Nanobody variants against ribosomal protein uL22

The target is the bacterial large ribosomal subunit protein uL22.

Target sequence: MEASKASARYQRIQPRKLRIALDMIRGLRVNESLDIMSQAHTKGAKIVLKVLHAAIANAVDKGESMKVEPDHLFVQNAWVDGGPVTKRFRPRAMGRATRILKRTSHLTIVLGMDESEAEEA

Starting nanobody, numbered sequentially along the chain: EVQLVESGGGLVQPGGSLTLSCAASGFTFSGYFMAWYRQAPGKKRELVAGVTGRDDPLYMDSVKGRFTISRDNAKNSVYLQMNSLRAEDTAVYYCAAHSEKNPRLRYWGQGTLVTVSS

Here is the predicted structure of the unmutated complex.
Amino acid sequence: MEASKASARYQRIQPRKLRIALDMIRGLRVNESLDIMSQAHTKGAKIVLKVLHAAIANAVDKGESMKVEPDHLFVQNAWVDGGPVTKRFRPRAMGRATRILKRTSHLTIVLGMDESEAEEA
Amino acid sequence: EVQLVESGGGLVQPGGSLTLSCAASGFTFSGYFMAWYRQAPGKKRELVAGVTGRDDPLYMDSVKGRFTISRDNAKNSVYLQMNSLRAEDTAVYYCAAHSEKNPRLRYWGQGTLVTVSS
Repeated sequence: MEASKASARYQRIQPRKLRIALDMIRGLRVNESLDIMSQAHTKGAKIVLKVLHAAIANAVDKGESMKVEPDHLFVQNAWVDGGPVTKRFRPRAMGRATRILKRTSHLTIVLGMDESEAEEA
Repeated sequence: EVQLVESGGGLVQPGGSLTLSCAASGFTFSGYFMAWYRQAPGKKRELVAGVTGRDDPLYMDSVKGRFTISRDNAKNSVYLQMNSLRAEDTAVYYCAAHSEKNPRLRYWGQGTLVTVSS
């Protein structure tokens, strides 16, 4: 079941680079996901890590009057939407300039929580 | 039956190179994120590198610039080219497949030993 949701909008990164990081952690427990994203060498992983922390905090906040077990949280879904494109110009030889497009992204992470499976074996 | 079979491990000197291979069967290979993990003695199994079904790689800081992950969807295979090997790269290396259809499902190979020693 969905425990929480967190987003980061207008991130200055290509959507593809965020999707690579999300594909690695989709379905994993949040603790493993944190370990992976904290050790990856990418800008995208750092952004994902920030949103992961926010989603965990949101789940804990919602669960203050109910038992929410952070160790039972997992990445239920995660996706990236393309954001606005920023135009930039770089000087070139002979007085010319080249238009360079800088892409942005919106990242969303949904955390799920497993139902209790505490039973006597 | 899902199978992941690693090969290519061995003994190599520091600064040397190895190529690991993983042959996959029993699932639709292009629908999986493929990854290499490693486990050194007394340590937790850790991700080394992964590659999406669209051939986009991800590397951990410890191996970026030295290792290259790749996949060949026609051969249902994933590879790890390891260059500039160091003693701390000594570990059992595991191939893993992460299901896109059931993201909680992850398949593992049996592992191949890589030893980096003088």

Every structure here, and every gain, loss or lack of change, is a computed estimate and not a measurement.

The first design makes the binder edits Phe33Ile and Asp56Gly, and predicted binding is much stronger. In CDR1, Ile33 keeps the ring's contacts with target Asp23 and Met24. In CDR2, Gly56 gives up a salt bridge to target Arg16 and most contact with Ile20. Binder Asp55 now meets that isoleucine, though near the target's like-charged Asp23, and binder Tyr37 gains a hydrogen bond to target Glu32. Neither edit can be credited alone, and both carry forward as the current lead.

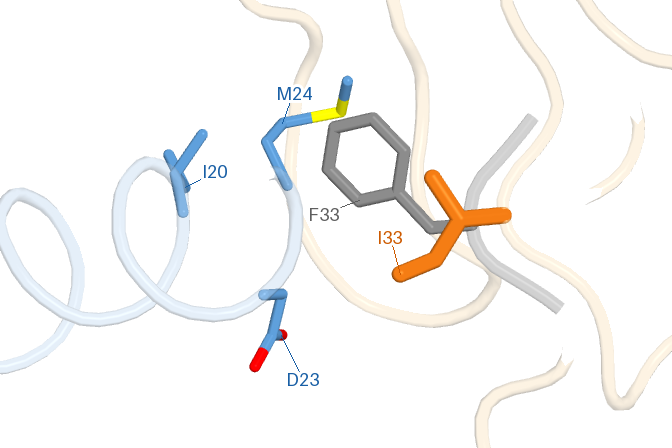
Phe33Ile beside target Ile20, Asp23 and Met24, with the old side chain gray, the new one orange and target residues blue. Dashes in these pictures mark polar contacts in a single prediction; a bond that most other predictions lack is treated as absent in the text.

With His98Val and Arg104Phe in CDR3, the modelled interface deteriorates sharply. His98 hydrogen-bonds to the backbone of target Arg26 and touches Leu28, whereas valine holds no steady contact. Phe104 retains arginine's packing against target Gly27 and Phe74 but cannot form its salt bridge to Asp114. Target Glu32 also loses its bonds to binder Tyr37 and Arg106, so lost polar pairing is a plausible cause.

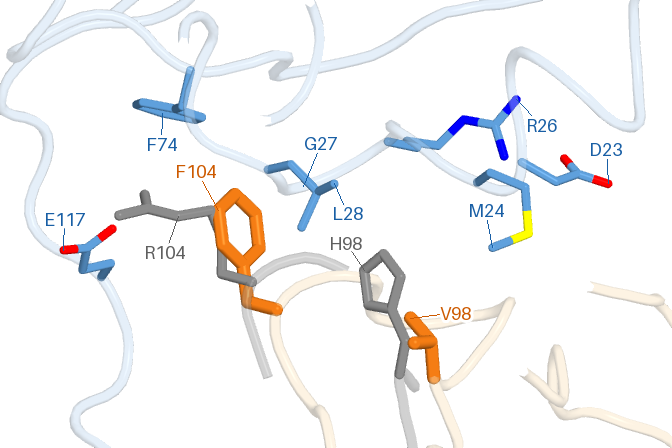
His98Val and Arg104Phe with target Arg26, Gly27, Leu28 and Phe74.

Gly50Met and Arg54Asp, both in CDR2, make the nanobody far less likely to bind, by the model. No reliable placement emerges, so any explanation rests on the current lead. There Gly50 grazes target Met24 and binder Arg54 pairs with target Asp23. Methionine may crowd the first site, while aspartate would put like charges together at the second.

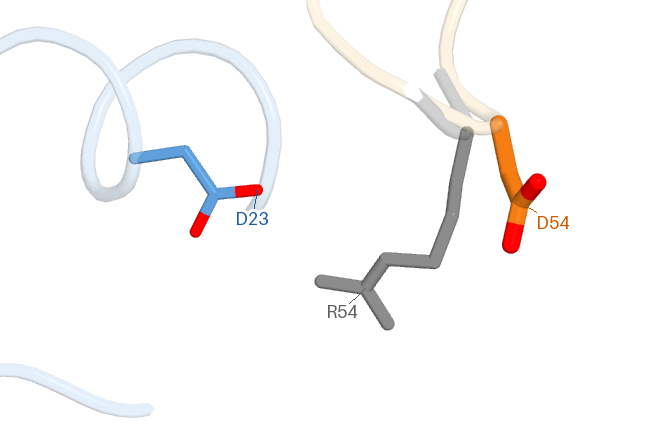
Arg54Asp laid onto the current lead's pose, with target Asp23.

The next design combines Gly56Ile and Arg104Trp, and predicted binding is much weaker. Ile56 rests against target Ile20, but binder Asp55 loses its own contact there and Arg54 loses its salt bridge. Trp104 lies against target Phe74 and Gln76 without the charge to pair with Asp114. The new packing apparently fails to repay these losses.

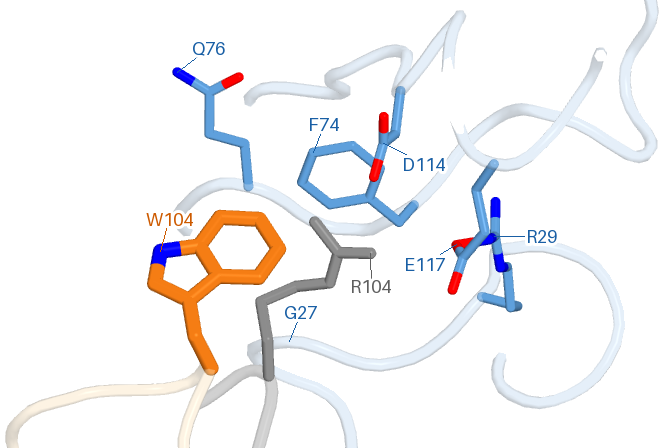
Arg104Trp with target Phe74, Gln76 and Asp114.

Leu58Val with Arg104Asn leaves the design far less likely to bind, by the model. In the current lead, Leu58 of CDR2 touches target Met24, and binder Arg104 reaches target Phe74 and Asp114. Both replacements are shorter and might fall short of these partners, but the complex is too uncertain to tell.

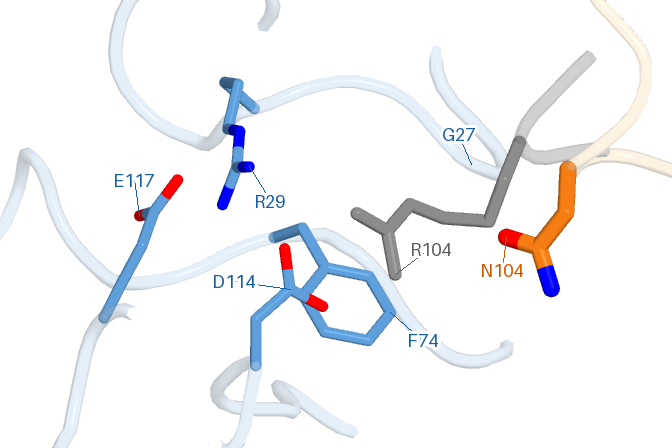
Arg104Asn with target Gly27, Arg29, Phe74 and Asp114.

Pairing Asp55Asn with Arg104Leu leaves predicted binding about the same. Asn55 loses a salt bridge to target Arg16 but replaces repulsion from Asp23 with a hydrogen bond. Leu104 likewise sheds both attraction to target Asp114 and repulsion from Arg29, packing against Arg29 and Phe74 and bonding backbone to backbone with Gly27. Gains and losses seem to cancel, and the current lead stays.

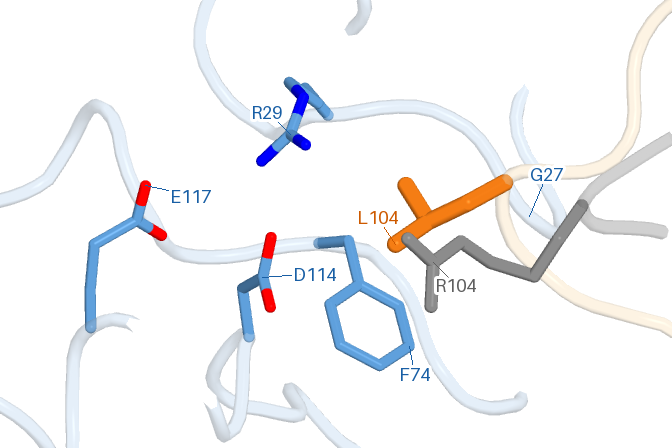
Arg104Leu among target Gly27, Arg29, Phe74 and Asp114.

After Thr52Ser and Arg106Gly, the modelled interface deteriorates greatly. Thr52 in CDR2 ordinarily touches target Asp23, and Arg106 in CDR3 forms a salt bridge with target Glu32. Serine removes a methyl group, while glycine removes the whole charged side chain and may loosen the loop. Without a dependable pose, these remain possible causes only.

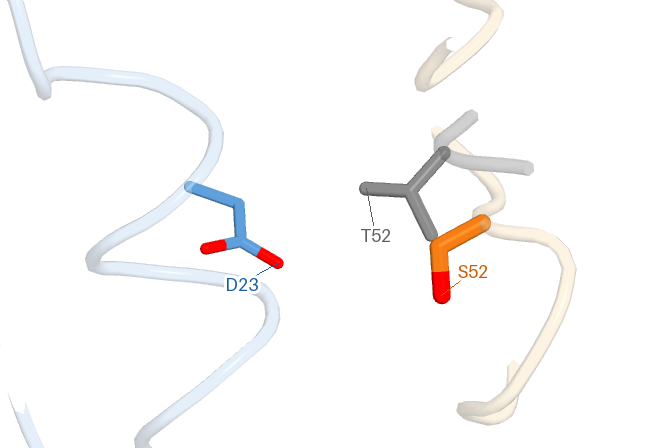
Thr52Ser with target Asp23.

Thr52Val and Arg104Gln give much weaker predicted binding. Valine, similar in shape to threonine but lacking its hydroxyl, contacts target Asp23 and Met24. Gln104 keeps only target Phe74. The salt bridges from binder positions 104 and 54 both disappear, which may outweigh the added nonpolar contact.

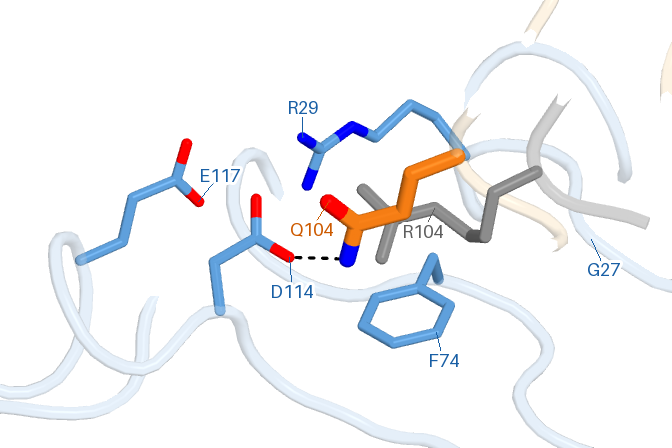
Arg104Gln with target Gly27, Arg29, Phe74 and Asp114.

A design carrying Gly56Tyr and Arg104Ile is far less likely to bind, by the model. Tyrosine adds a large ring where glycine only brushes target Arg16 and Ile20, and isoleucine removes the charge that pairs with target Asp114. The nanobody cannot be placed with confidence, so there are no new contacts to explain the result.

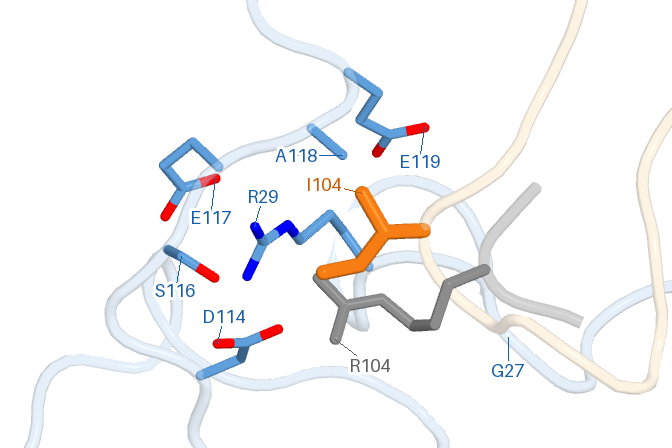
Arg104Ile with target Gly27, Arg29, Asp114 and Glu117.

With Gly56Leu and Pro103Gln, predicted binding is much weaker. Leu56 reaches target Arg16. In CDR3, Gln103 keeps proline's contact with target Arg26 and adds a hydrogen bond to the Gln76 backbone. The cost may lie with their neighbours: binder Asp55 leaves target Ile20, binder Arg104 leaves target Gly27, and binder Glu100 approaches the like charge of target Asp23.

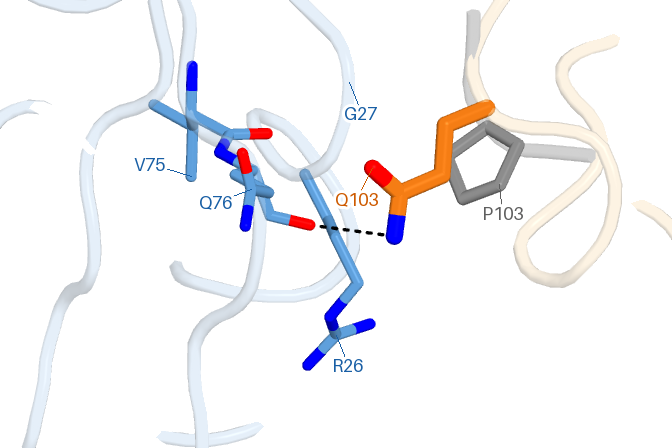
Pro103Gln with target Arg26, Gly27, Val75 and Gln76.

His98Glu and Arg106Tyr cause the modelled interface to deteriorate severely. The design has no trustworthy pose, but the current lead suggests reasons. Tyrosine cannot reproduce the salt bridge from binder Arg106 to target Glu32. Glutamate cannot normally donate a hydrogen bond, so it may suit the backbone of target Arg26 less well than histidine does.

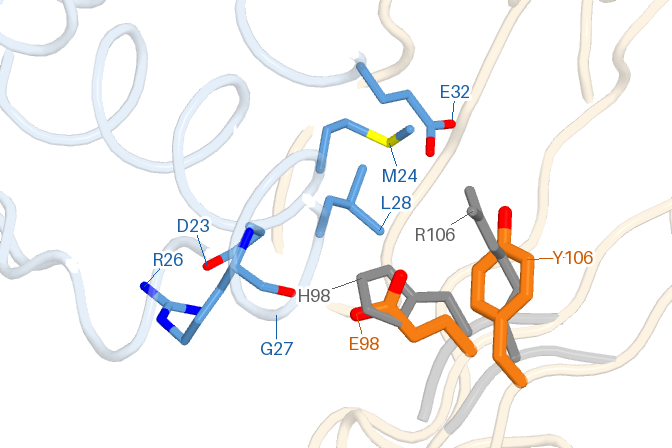
His98Glu and Arg106Tyr laid onto the current lead's pose, with target Arg26, Leu28 and Glu32.

Ile33Ala plus Arg104Tyr is about as likely to bind as the current lead, by the model. The small Ala33 only skims target Met24. Tyr104 loses the salt bridge but lies against target Gly27, Phe74 and Gln76, hydrogen-bonding to the Gln76 backbone. Binder His98 and Arg106 find new bonds to the target backbone, while Tyr37, Arg54 and His98 lose earlier polar links. The exchange appears even, and neither edit is kept.

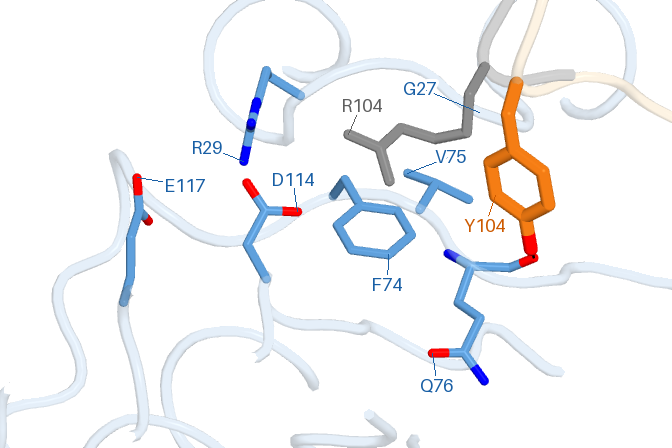
Arg104Tyr with target Gly27, Phe74, Gln76 and Asp114.

Combining Gly50Asp with Arg104Leu makes predicted binding much weaker, and no convincing pose is found. Because Leu104 is tolerated alongside Asn55, suspicion falls on Asp50, which would bring bulk and charge next to the nonpolar Met24 of the target. Together with the Gly50Met design, this suggests little room at binder position 50.

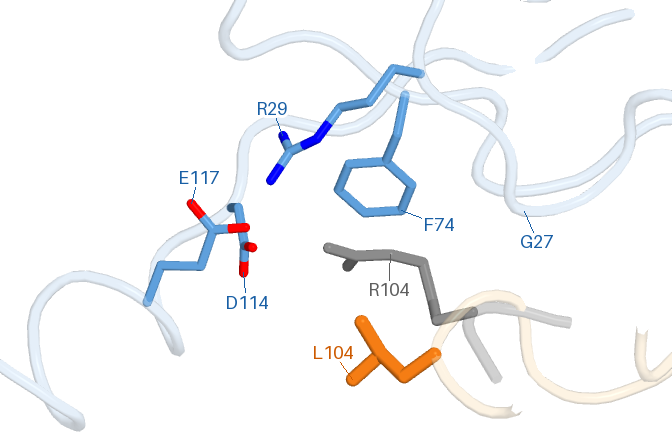
Arg104Leu laid onto the current lead's pose, with target Arg29, Phe74 and Asp114.

Under Pro57Val and Arg104Lys, predicted binding is essentially unchanged. CDR2 position 57 makes only glancing contact with target Ile20 either way. Lys104 keeps target Phe74 but, despite its charge, does not pair with Asp114. Binder Leu47, Thr52 and Asp55 also lose some packing, so the contacts do not readily explain the neutral result. The current lead stands.

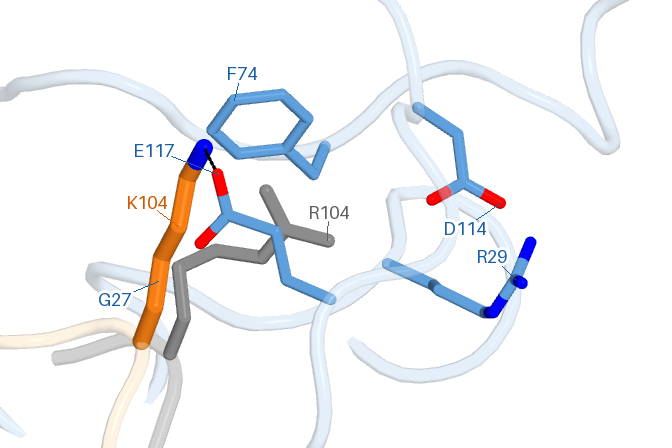
Arg104Lys with target Gly27, Arg29, Phe74 and Asp114.

With Thr52Tyr and Gly56Asp, the modelled interface deteriorates sharply. Tyr52 leaves target Asp23 and hardly reaches Ile20, while binder Asp56 forms a salt bridge with target Lys17. Binder Tyr37, Arg54 and Asp55 lose their respective contacts with target Glu32, Asp23 and Ile20. Such scattered losses suggest a shifted nanobody, perhaps making room for the ring.

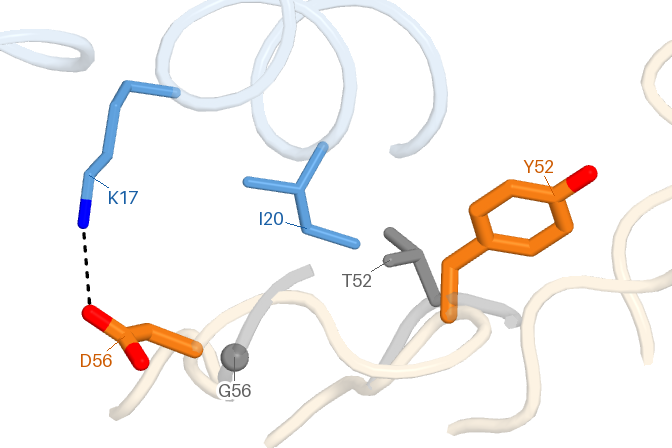
Gly56Asp and Thr52Tyr with target Lys17 and Ile20, the old binder laid onto the new pose.

Gly56Trp and Pro103Glu make the design less likely to bind, by the model. Trp56 covers target Arg16 and Ile20, but binder Asp55 loses its packing and Arg54 its salt bridge. Glu103 gives up proline's contact with target Arg26 and scarcely meets Gly27. As with isoleucine and leucine, a large nonpolar residue at 56 seems to gain contact at its neighbours' expense.

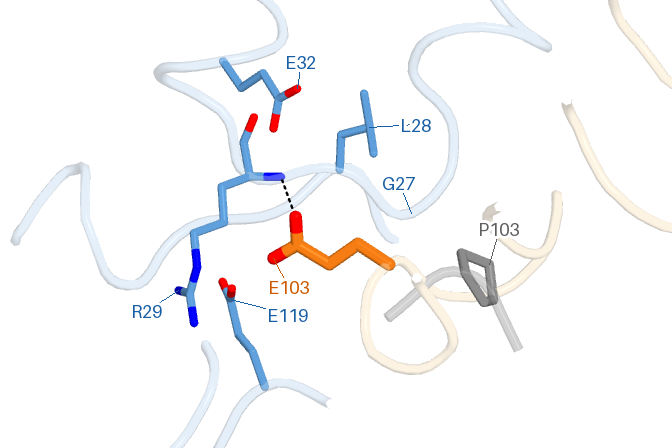
Pro103Glu with target Gly27, Leu28, Arg29 and Glu32, the old binder laid onto the new pose.

Val51Leu and Asp55Glu, both in CDR2, bring no appreciable change in predicted binding. Position 51 stays at the fringe of target Met24. Glu55 preserves the salt bridge to target Arg16 and the contact with Ile20, and no longer sits close to Asp23. Similar chemistry plausibly gives a similar result, and the edits are not carried forward.

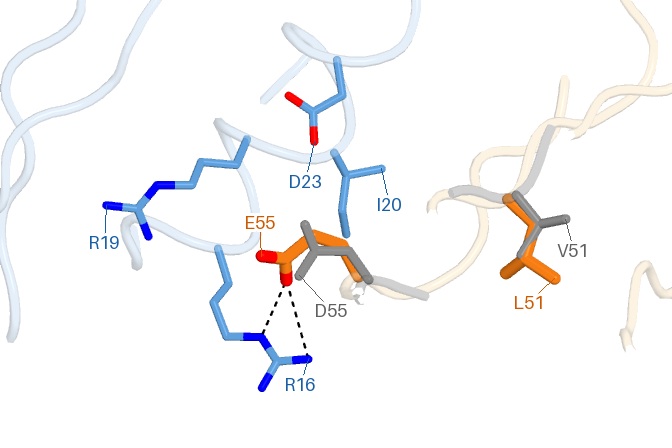
Asp55Glu and Val51Leu with target Arg16, Arg19, Ile20 and Asp23.

With Gly56Asp and His98Arg, the modelled interface improves. Asp56 forms a salt bridge with target Arg16 and rests against Ile20, both of which glycine only brushes. Arg98 keeps histidine's contacts with target Leu28 and the Arg26 backbone, and adds a hydrogen bond to the Met24 backbone, as suits a long side chain rich in donors. These gains appear to outweigh the loss of binder Arg54's salt bridge and some packing, though neither edit is isolated. This design becomes the current lead.

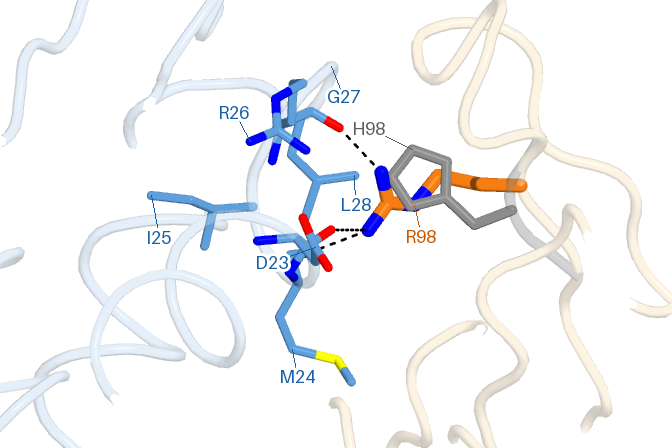
His98Arg with target Met24, Arg26 and Leu28.

That design is the best overall, with much stronger predicted binding than the start. Since position 56 is aspartate again, it differs from the start only by Phe33Ile and His98Arg.

Final sequence: EVQLVESGGGLVQPGGSLTLSCAASGFTFSGYIMAWYRQAPGKKRELVAGVTGRDDPLYMDSVKGRFTISRDNAKNSVYLQMNSLRAEDTAVYYCAARSEKNPRLRYWGQGTLVTVSS

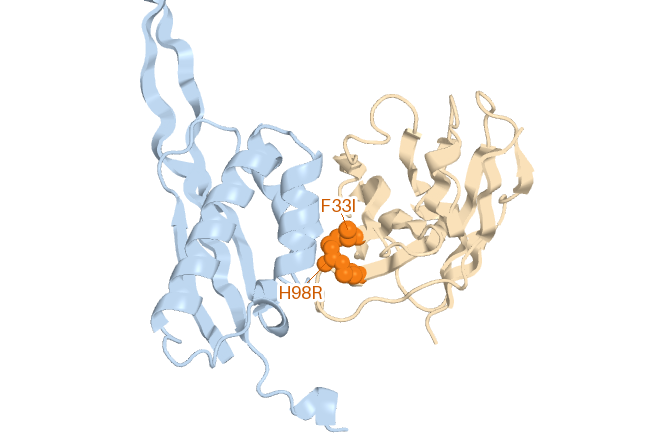
The final complex, target pale blue and binder pale orange, with the Phe33Ile and His98Arg side chains as orange spheres.

The predictions favor a binder that covers the target's helical patch of Ile20, Met24, Ile36 and Ala40 with medium-sized, largely nonpolar side chains. Binder Ile33, Leu47, Thr52, Leu58 and Met60 supply these. Around the patch, the favored design matches polar partners: binder Asp56 with target Arg16, binder Tyr37 and Arg106 with target Glu32, binder Asp61 with target Gln39 and His41, and a long hydrogen-bond donor, Arg98, with the target backbone at Met24 and Arg26. Binder Pro103 lies against target Arg26 and Gly27. At binder position 104, arginine reaches target Phe74 and Asp114, although leucine, tyrosine and lysine each appear in a design that holds level without that salt bridge.

Because the edits come in pairs, the warnings are inferences. The predictions disfavor designs that replace binder Gly50, Thr52 or Arg106, put a bulky nonpolar or aromatic residue at 56, reverse the charge at 54, or remove the hydrogen-bond donor at 98. They favor keeping the packed centre and its polar rim intact together over adding contact at any one position.